# Side-chain swaps in a minibinder for the TDRD12 CS domain

The target is the CS domain of TDRD12, a putative ATP-dependent RNA helicase from the silkworm Bombyx mori.

Target sequence: LSKPKICWSQNKNTVKLKILIAGIEDYKLKIEDRAVAFSANHCDVEYGFKLELYGVVDVNKSRHSNKGQYVLVTMTKLMCRNWLALT

The site centers on the target strand running from Cys7 to Asn11, along with Lys16 and Lys18 on the neighboring strand and loops carrying Lys5, Tyr70, Trp83 and Leu84.

Starting minibinder, 67 residues: QKYKIKIIKQKVLFKDGAYYFRVRARVIDEKRKSPEPIDNQMEMEPGQSVKEARKESKRLLQSLLND

In silico complex, binder last:
């Protein structure tokens, strides 16, 4: 199971995770209170990971979309403060 | 749209055999004097200099702000 490269950014209210797989057609992504899980088959490679997040997110205000060059995951923090790390 | 981005803090991190570049930046807006900062972290490429990593960090923040 291959782990894609990721980068992440934040402000006090939001964490954004970029999953750096270009040209993906289908993927599965699940956002939980304190976890994010990703999986996809792309070009005969099976990708996946599960992250236990540093803080708690509001699942109902979190979303994801395919931007072509990456999958963007936008998560709204439950507590508006900077995280020390992603996980 | 192109934003003016100032890096106010930067740090190189090593974790699990890879180097990461973390920045804290402010988006300069002439109408606001103390904008809330934004953090970004990326994995560094082999041989990437700090100068190159700063430039890439700004590019990633530009992309994020236009998403």

The binder's third strand pairs with the target through backbone hydrogen bonds, Asp39 to target Gln10 and Gln41 to target Trp8, while the end of its helix lies against target Lys16 and Tyr70. All structures and binding effects here are model predictions, not experimental findings.

Each mutant is built on the best design so far, called the template. Swapped residues always belong to the binder.

## Methionine in place of Arg22, phenylalanine of Ile38, arginine of Met42 and tryptophan of Asp67

Arg22 rests against target Trp8 and hydrogen-bonds to the backbone of Trp83 and Leu84. Asp67 bonds to target Tyr70 and touches Leu72, while Ile38 and Met42 graze target Gln10 and Cys7, respectively. In the computational screen, these four swaps are predicted to weaken binding greatly. No reliable pose emerges, so the damage cannot be traced to any one of them.

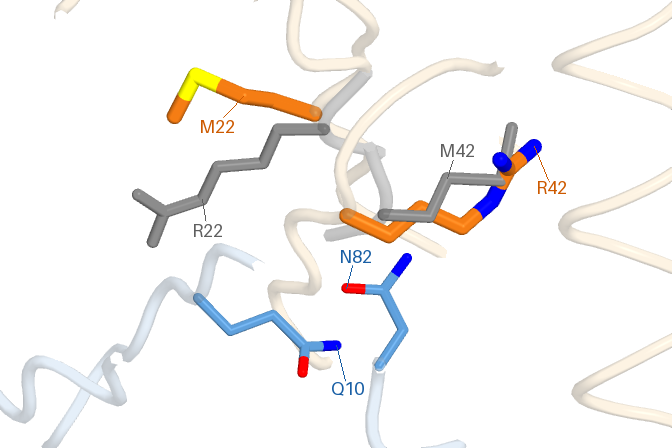
Methionine in place of Arg22 and arginine in place of Met42 near target Gln10 and Asn82, with the old binder overlaid on the new pose, old side chains gray, new ones orange and target residues blue. Only one of the repeated predictions is pictured each time, with dashes for its possible hydrogen bonds; a bond that most other predictions lack is treated as absent in the text.

## Tyrosine in place of Arg22, asparagine of Asp39 and Met42, and isoleucine of Asp67

Three of the same positions change, joined by Asp39, the partner of target Gln10. Swapped into the template, the set severely impairs predicted binding. The binder again cannot be placed with confidence. Losing the polar contacts of Arg22 and Asp67 is a possible shared cause.

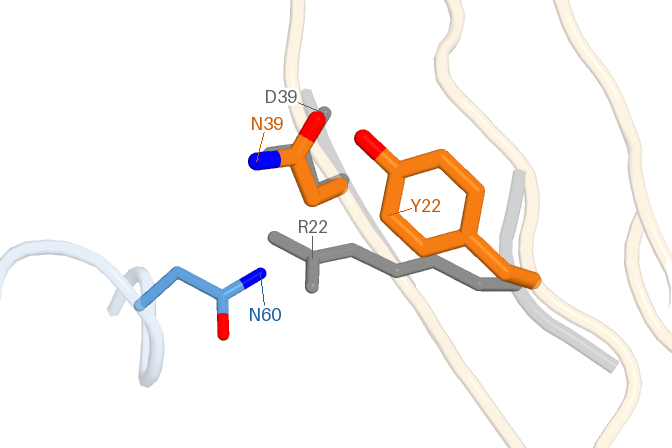
Tyrosine in place of Arg22 and asparagine in place of Asp39, with target Asn60 drawn and the old binder overlaid on the new pose.

## Phenylalanine in place of Glu36

Glu36, on the third strand, lies against target Lys12. The binder bearing phenylalanine here is predicted to engage the target far less tightly than the template does. The ring finds no steady partner, and new contacts from binder Lys15 to target Thr87 and binder Asp67 to target Lys67 do not compensate. A large hydrophobic group may suit this polar spot poorly.

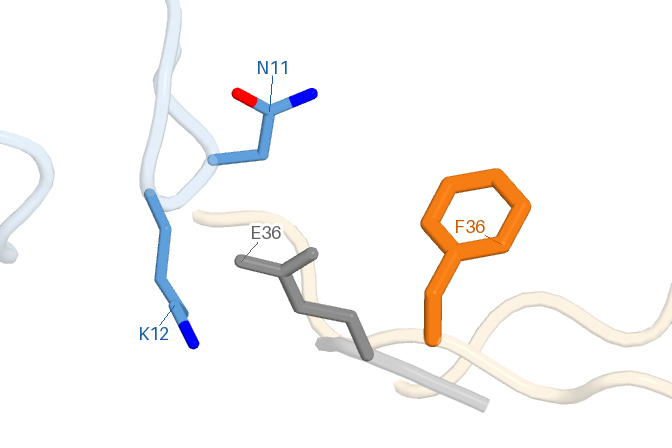
Phenylalanine in place of Glu36, with target Asn11 and Lys12.

## Leucine in place of Met42 and arginine of Glu56

Met42 brushes target Cys7, and Glu56, on the helix, has no lasting target contact. With these swaps, computed affinity falls. Leu42 brushes the same cysteine and binder Glu36 gains a salt bridge to target Lys12, so the contacts do not explain the loss. Added positive charge may be unwelcome near a lysine-rich site.

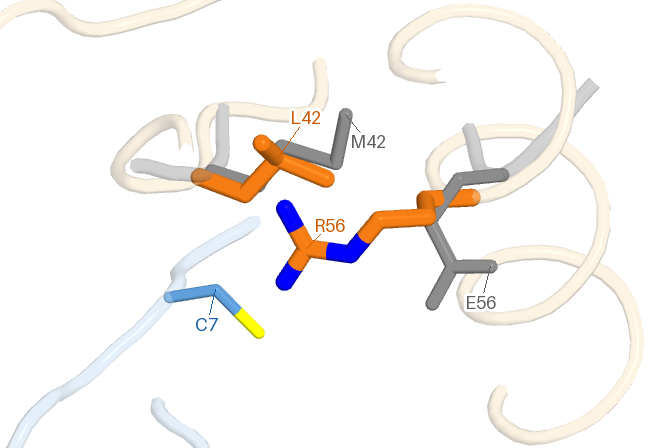
Leucine in place of Met42 and arginine in place of Glu56, with target Cys7.

## Valine in place of Arg22, glutamine of Asp39, aspartate of Leu60 and phenylalanine of Asp67

Three hydrogen-bonding residues change along with Leu60, a helix residue that skims target Lys18. After these swaps, the binder is expected to hold the target far more loosely than the template does. The pose is too uncertain to interpret, although once more the side chains of Arg22 and Asp67 are both gone.

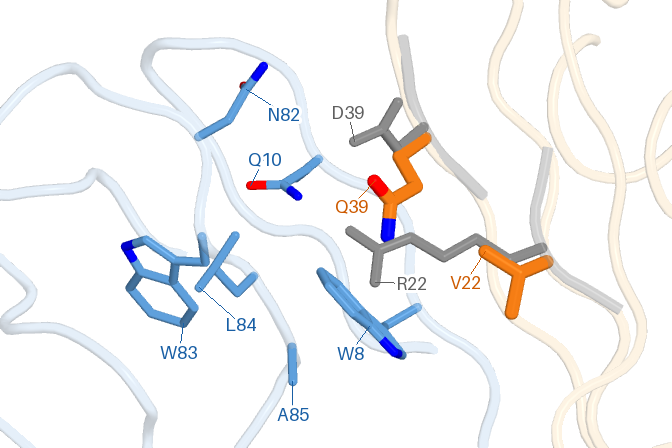
Glutamine in place of Asp39 and valine in place of Arg22, with target Trp8, Gln10 and Asn82 through Ala85.

## Isoleucine in place of Pro37 and phenylalanine of Leu64

Pro37, on the third strand, lightly contacts target Gln10 and Asn11, and Leu64, on the helix, leans on target Lys16. Applied to the template, the pair strongly favors predicted binding, and this mutant becomes the template.

Phe64 nestles among target Cys7, Trp8, Ser9, Lys16 and Lys18, with a backbone hydrogen bond to Lys16. Ile37 touches no more than proline does. Elsewhere, binder Glu36 trades target Lys12 for a bond to Asn11, binder Asp39 gains a backbone bond to target Ser9, and binder Asp67 forms a salt bridge with target Lys18. The ring plausibly fills space beside the lysines' hydrocarbon stems, while removing proline may regularize the strand. Either or both could be responsible.

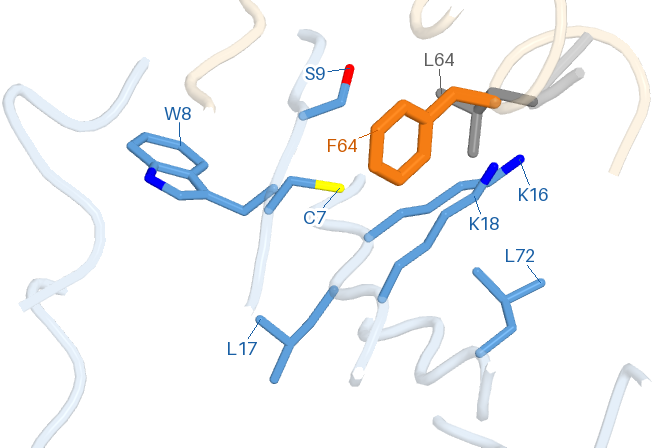
Phenylalanine in place of Leu64, with target Cys7 through Ser9, Lys16 through Lys18, and Leu72.

## Histidine in place of Glu36

Glu36 now hydrogen-bonds to target Asn11. In the screen, histidine here is predicted to leave binding about unchanged, so the template stays. His36 has no steady partner, and the salt bridge from binder Glu45 to target Lys5 also drops out, suggesting that neither lost contact is essential.

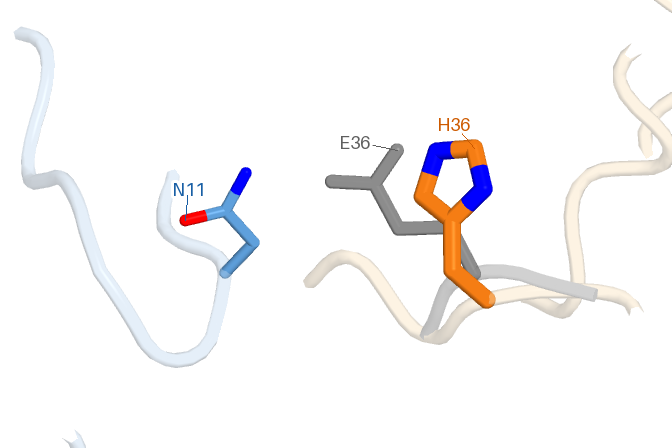
Histidine in place of Glu36, with target Asn11.

## Isoleucine in place of Asp67

Asp67, the binder's last residue, pairs with target Lys18, bonds to Tyr70 and touches Leu72. Swapped into the template, isoleucine impairs modelled binding. It keeps only the contact with target Leu72, so the aspartate's charge and hydrogen bonding probably matter more than hydrophobic bulk.

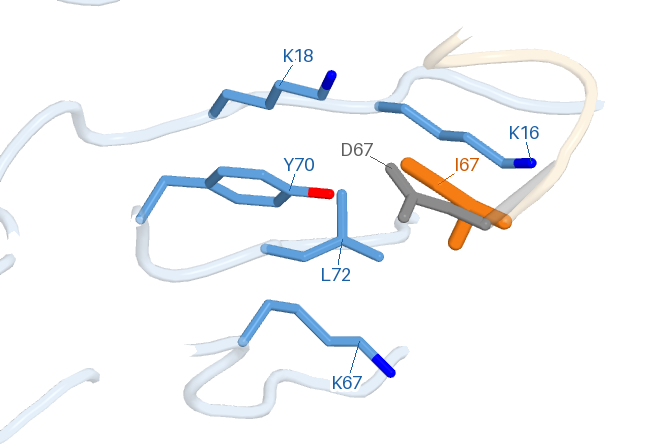
Isoleucine in place of Asp67, with target Lys16, Lys18, Lys67, Tyr70 and Leu72.

## Leucine in place of Arg22 and glutamine of Phe64

Arg22 reaches from the second strand to target Trp8, Trp83 and Leu84, while Phe64 spans two target strands. The binder bearing both swaps is predicted to engage the target far less tightly than the template does. Leu22 makes no steady contact. Gln64 bonds to target Ser9 and still meets Lys16 and Lys18, but gives up Cys7 and Trp8. Two anchors appear to weaken at once.

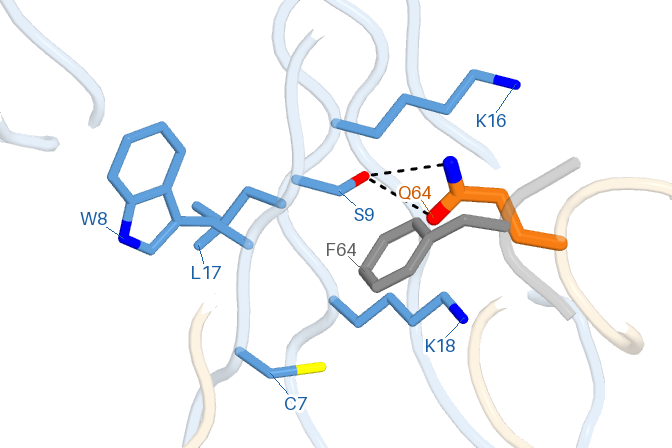
Glutamine in place of Phe64 in the double mutant, with target Cys7 through Ser9 and Lys16 through Lys18.

## Glutamine in place of Phe64

This time only the ring spanning the two target strands is replaced. With glutamine here, predicted affinity falls. Gln64 makes the same contacts as in the double mutant, and its hydrogen bond apparently cannot replace aromatic packing. The drop is smaller with Arg22 retained, which suggests that the arginine makes its own contribution.

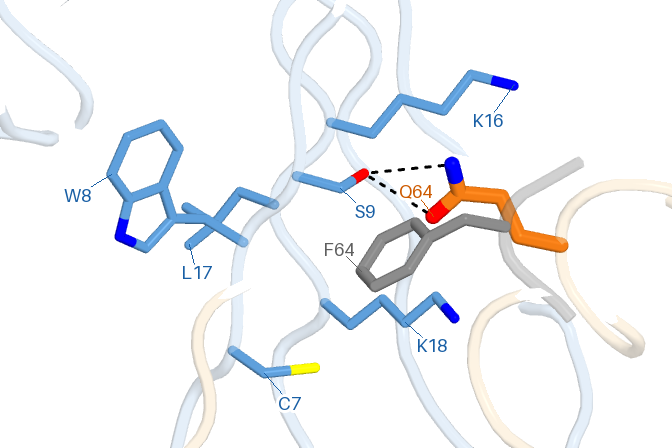
Glutamine in place of Phe64, with target Cys7 through Ser9 and Lys16 through Lys18.

## Asparagine in place of Arg24

Arg24, on the second strand, just reaches target Asn82. After the swap to asparagine, the modelled binder probably holds on more loosely than the template does. The shorter side chain has no steady contact, and binder Glu36 loses its bond to target Asn11. Such marginal changes offer no firm explanation.

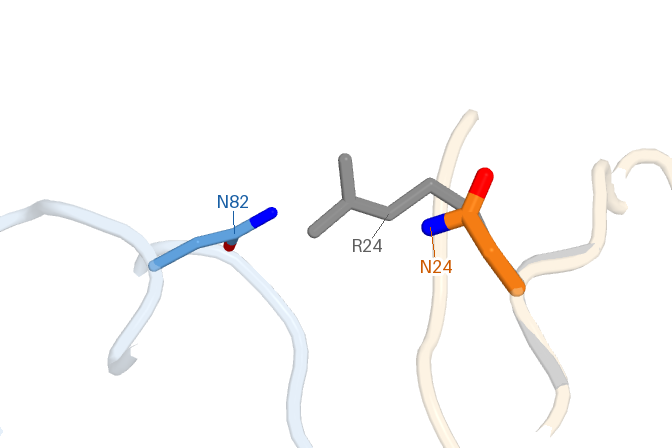
Asparagine in place of Arg24, with target Asn82.

## Methionine in place of Asn40

Asn40 sits between the two strand-pairing residues and only grazes target Trp8 and Ser9. Applied to the template, methionine favors predicted binding and is carried forward. Met40 settles against target Ser9, although binder Asp39 loses its backbone bond to that serine. A nonpolar side chain may fit better where the strands meet.

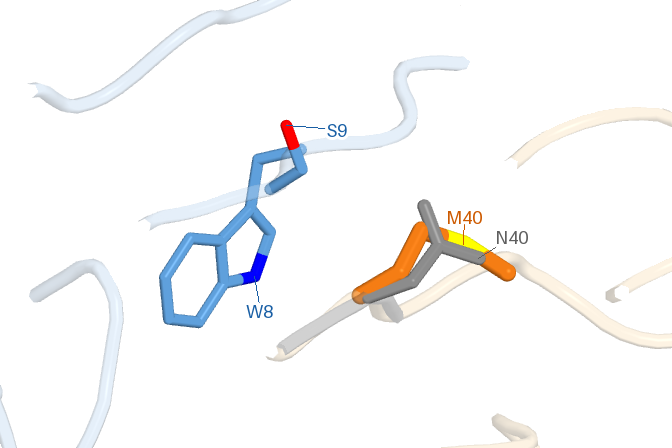
Methionine in place of Asn40, with target Trp8 and Ser9.

## Phenylalanine in place of Leu13, tyrosine of Phe21, glutamate of Lys31 and valine of Met40

Of these residues, only Met40 steadily touches the target, at Ser9. In the screen, the four swaps are predicted to weaken binding. Val40 keeps that contact, binder Leu60 gains one with target Cys7, and binder Glu43 loses one with target Lys5. None of this identifies a clear cause.

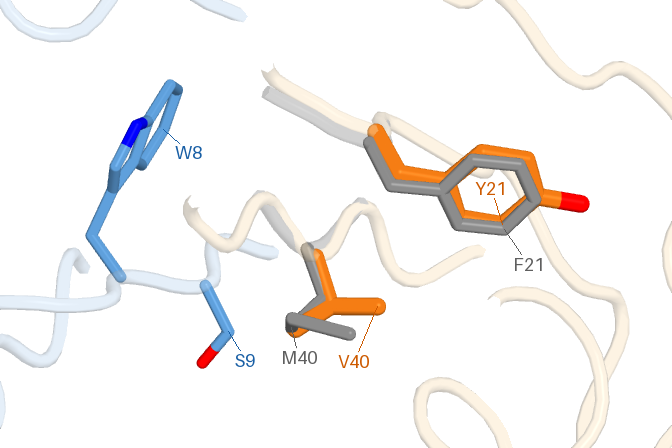
Valine in place of Met40 and tyrosine in place of Phe21, with target Trp8 and Ser9.

## Phenylalanine in place of Leu13, tyrosine of Phe21 and Ile38, and valine of Met40

Three swaps return, but Lys31 stays and the fourth change falls on Ile38, which skims target Ser9, Gln10 and Asn11. Swapped into the template, this set slightly boosts predicted binding, and all four are carried forward.

Tyr38 lies against target Asn11 and hydrogen-bonds to it. Binder Asp39 regains its bond to target Ser9, and binder Leu60 meets target Cys7. The advantage over the previous mutant could come from adding Tyr38, keeping Lys31, or both.

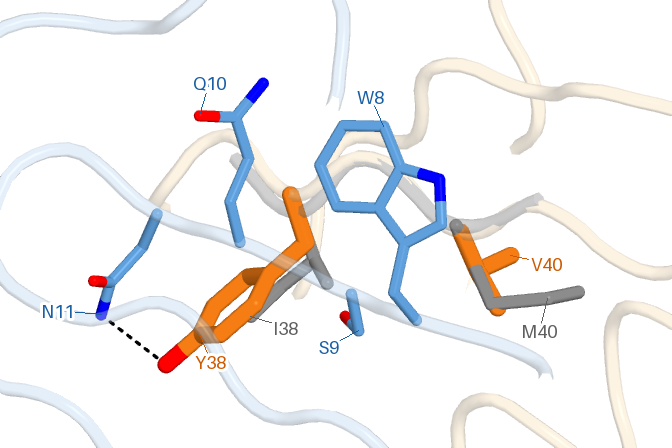
Tyrosine in place of Ile38 and valine in place of Met40, with target Trp8 through Asn11.

## Asparagine in place of Gln1

Gln1 has no steady target contact. The binder bearing asparagine here is predicted to engage the target about as tightly as the template does, and the swap is not kept. Asn1 also lacks a partner, and binder Arg22 loses its bond to target Trp83 at no evident cost.

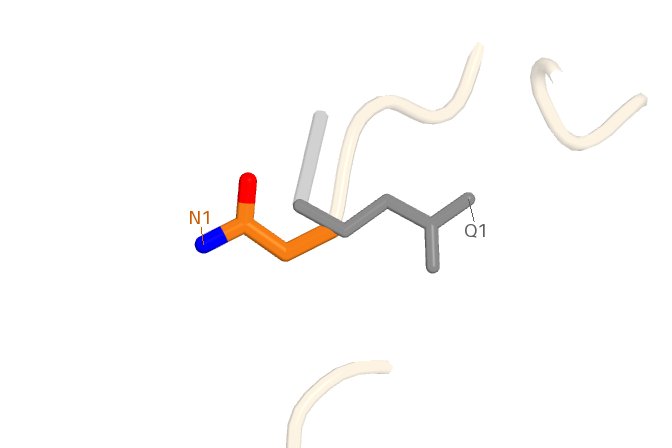
Asparagine in place of Gln1, with no target residue close enough to draw.

## Aspartate in place of Glu36

Glu36 both touches and hydrogen-bonds to target Asn11. With aspartate, computed affinity stays about level, and the template stands. The shorter acid keeps the bond. Together with the histidine result, this suggests that the position accepts various polar residues.

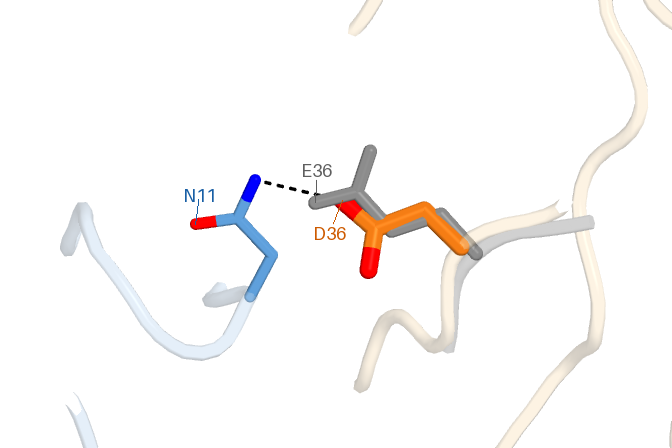
Aspartate in place of Glu36, with target Asn11.

## Alanine in place of Val23, glycine of Lys33, lysine of Ser34 and isoleucine of Val40

Only Val40 has a steady partner, target Ser9. After these swaps, the binder is expected to hold on about as tightly as the template, which is retained. Ile40 makes only glancing contact with target Trp8 and Ser9, but it preserves valine's nonpolar, strand-friendly character, which may be enough.

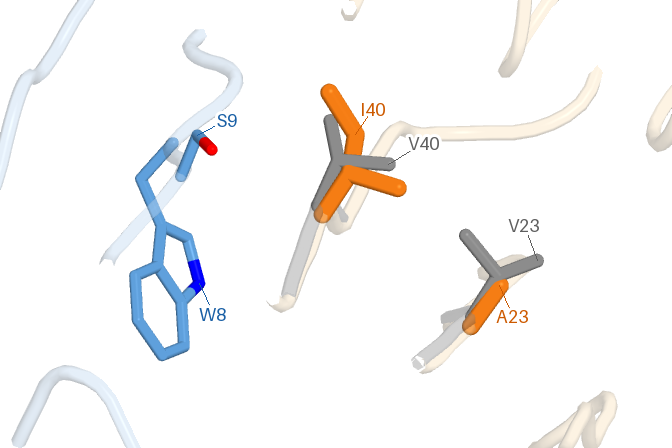
Isoleucine in place of Val40 and alanine in place of Val23, with target Trp8 and Ser9.

## Asparagine in place of Tyr38

Tyr38 rests on target Asn11 and bonds to it. Applied to the template, asparagine is roughly neutral for predicted binding and is not kept. Asn38 merely brushes target Gln10 and Asn11, while binder Gln41 adds a bond to target Trp8 and binder Asp67 switches from target Lys18 to Lys16. Either the tyrosine contributes little, or these shifts make up for it.

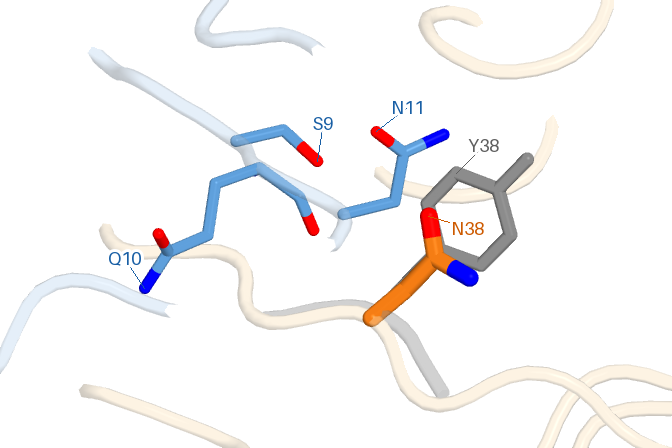
Asparagine in place of Tyr38, with target Ser9, Gln10 and Asn11.

## Histidine in place of Gln1, serine of Pro35, asparagine of Met42 and alanine of Lys55

Met42 grazes target Cys7, and the others have no lasting target contact. In the screen, these swaps are predicted to leave binding essentially unchanged, so the template stays. Asn42 sits more fully against target Cys7 without evident benefit, and the rest remain outside the interface.

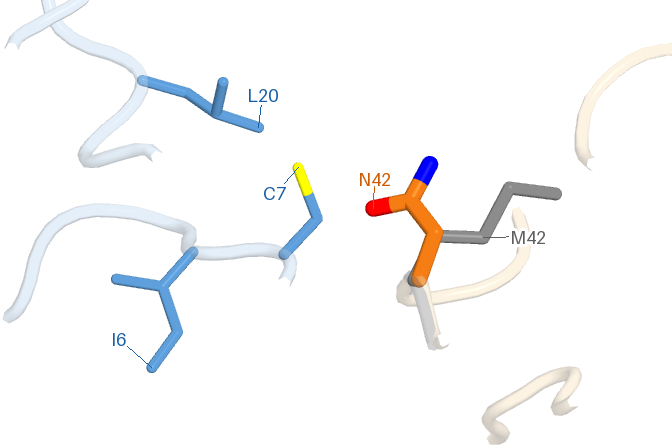
Asparagine in place of Met42, with target Ile6, Cys7 and Leu20.

## What this target wants from a binder

The best design carries Phe13, Tyr21, Ile37, Tyr38, Val40 and Phe64. Its modelled interface is confident, and it is predicted to bind far better than the starting design.

Final sequence: QKYKIKIIKQKVFFKDGAYYYRVRARVIDEKRKSPEIYDVQMEMEPGQSVKEARKESKRLLQSFLND

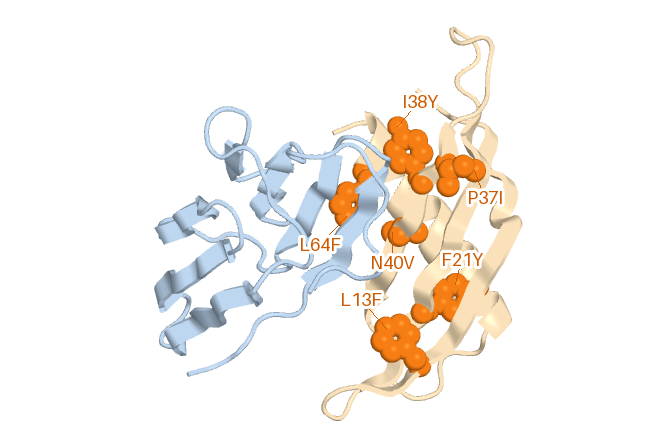
The final complex, with the target pale blue, the binder pale orange and side chains that differ from the start as orange spheres.

The predictions favor a binder that pairs its strand with target Trp8 and Gln10, here through Gln41 and Asp39, and supports that pairing with three side chains. An aromatic ring at binder position 64 covers the patch between target Cys7 through Ser9 and Lys16 and Lys18. An acid at position 67 meets target Lys18 and Tyr70. An arginine at position 22 lies on target Trp8 and reaches the backbone around Leu84.

Along the binder's pairing strand, the predictions favor a nonpolar residue at position 40 and tolerate several polar ones at 36, as well as tyrosine or asparagine at 38. Isoleucine in place of Pro37 accompanies the largest gain but is never tested alone. The swaps to avoid, by these predictions, are phenylalanine at 36, glutamine at 64, and hydrophobic replacements for Arg22 or Asp67.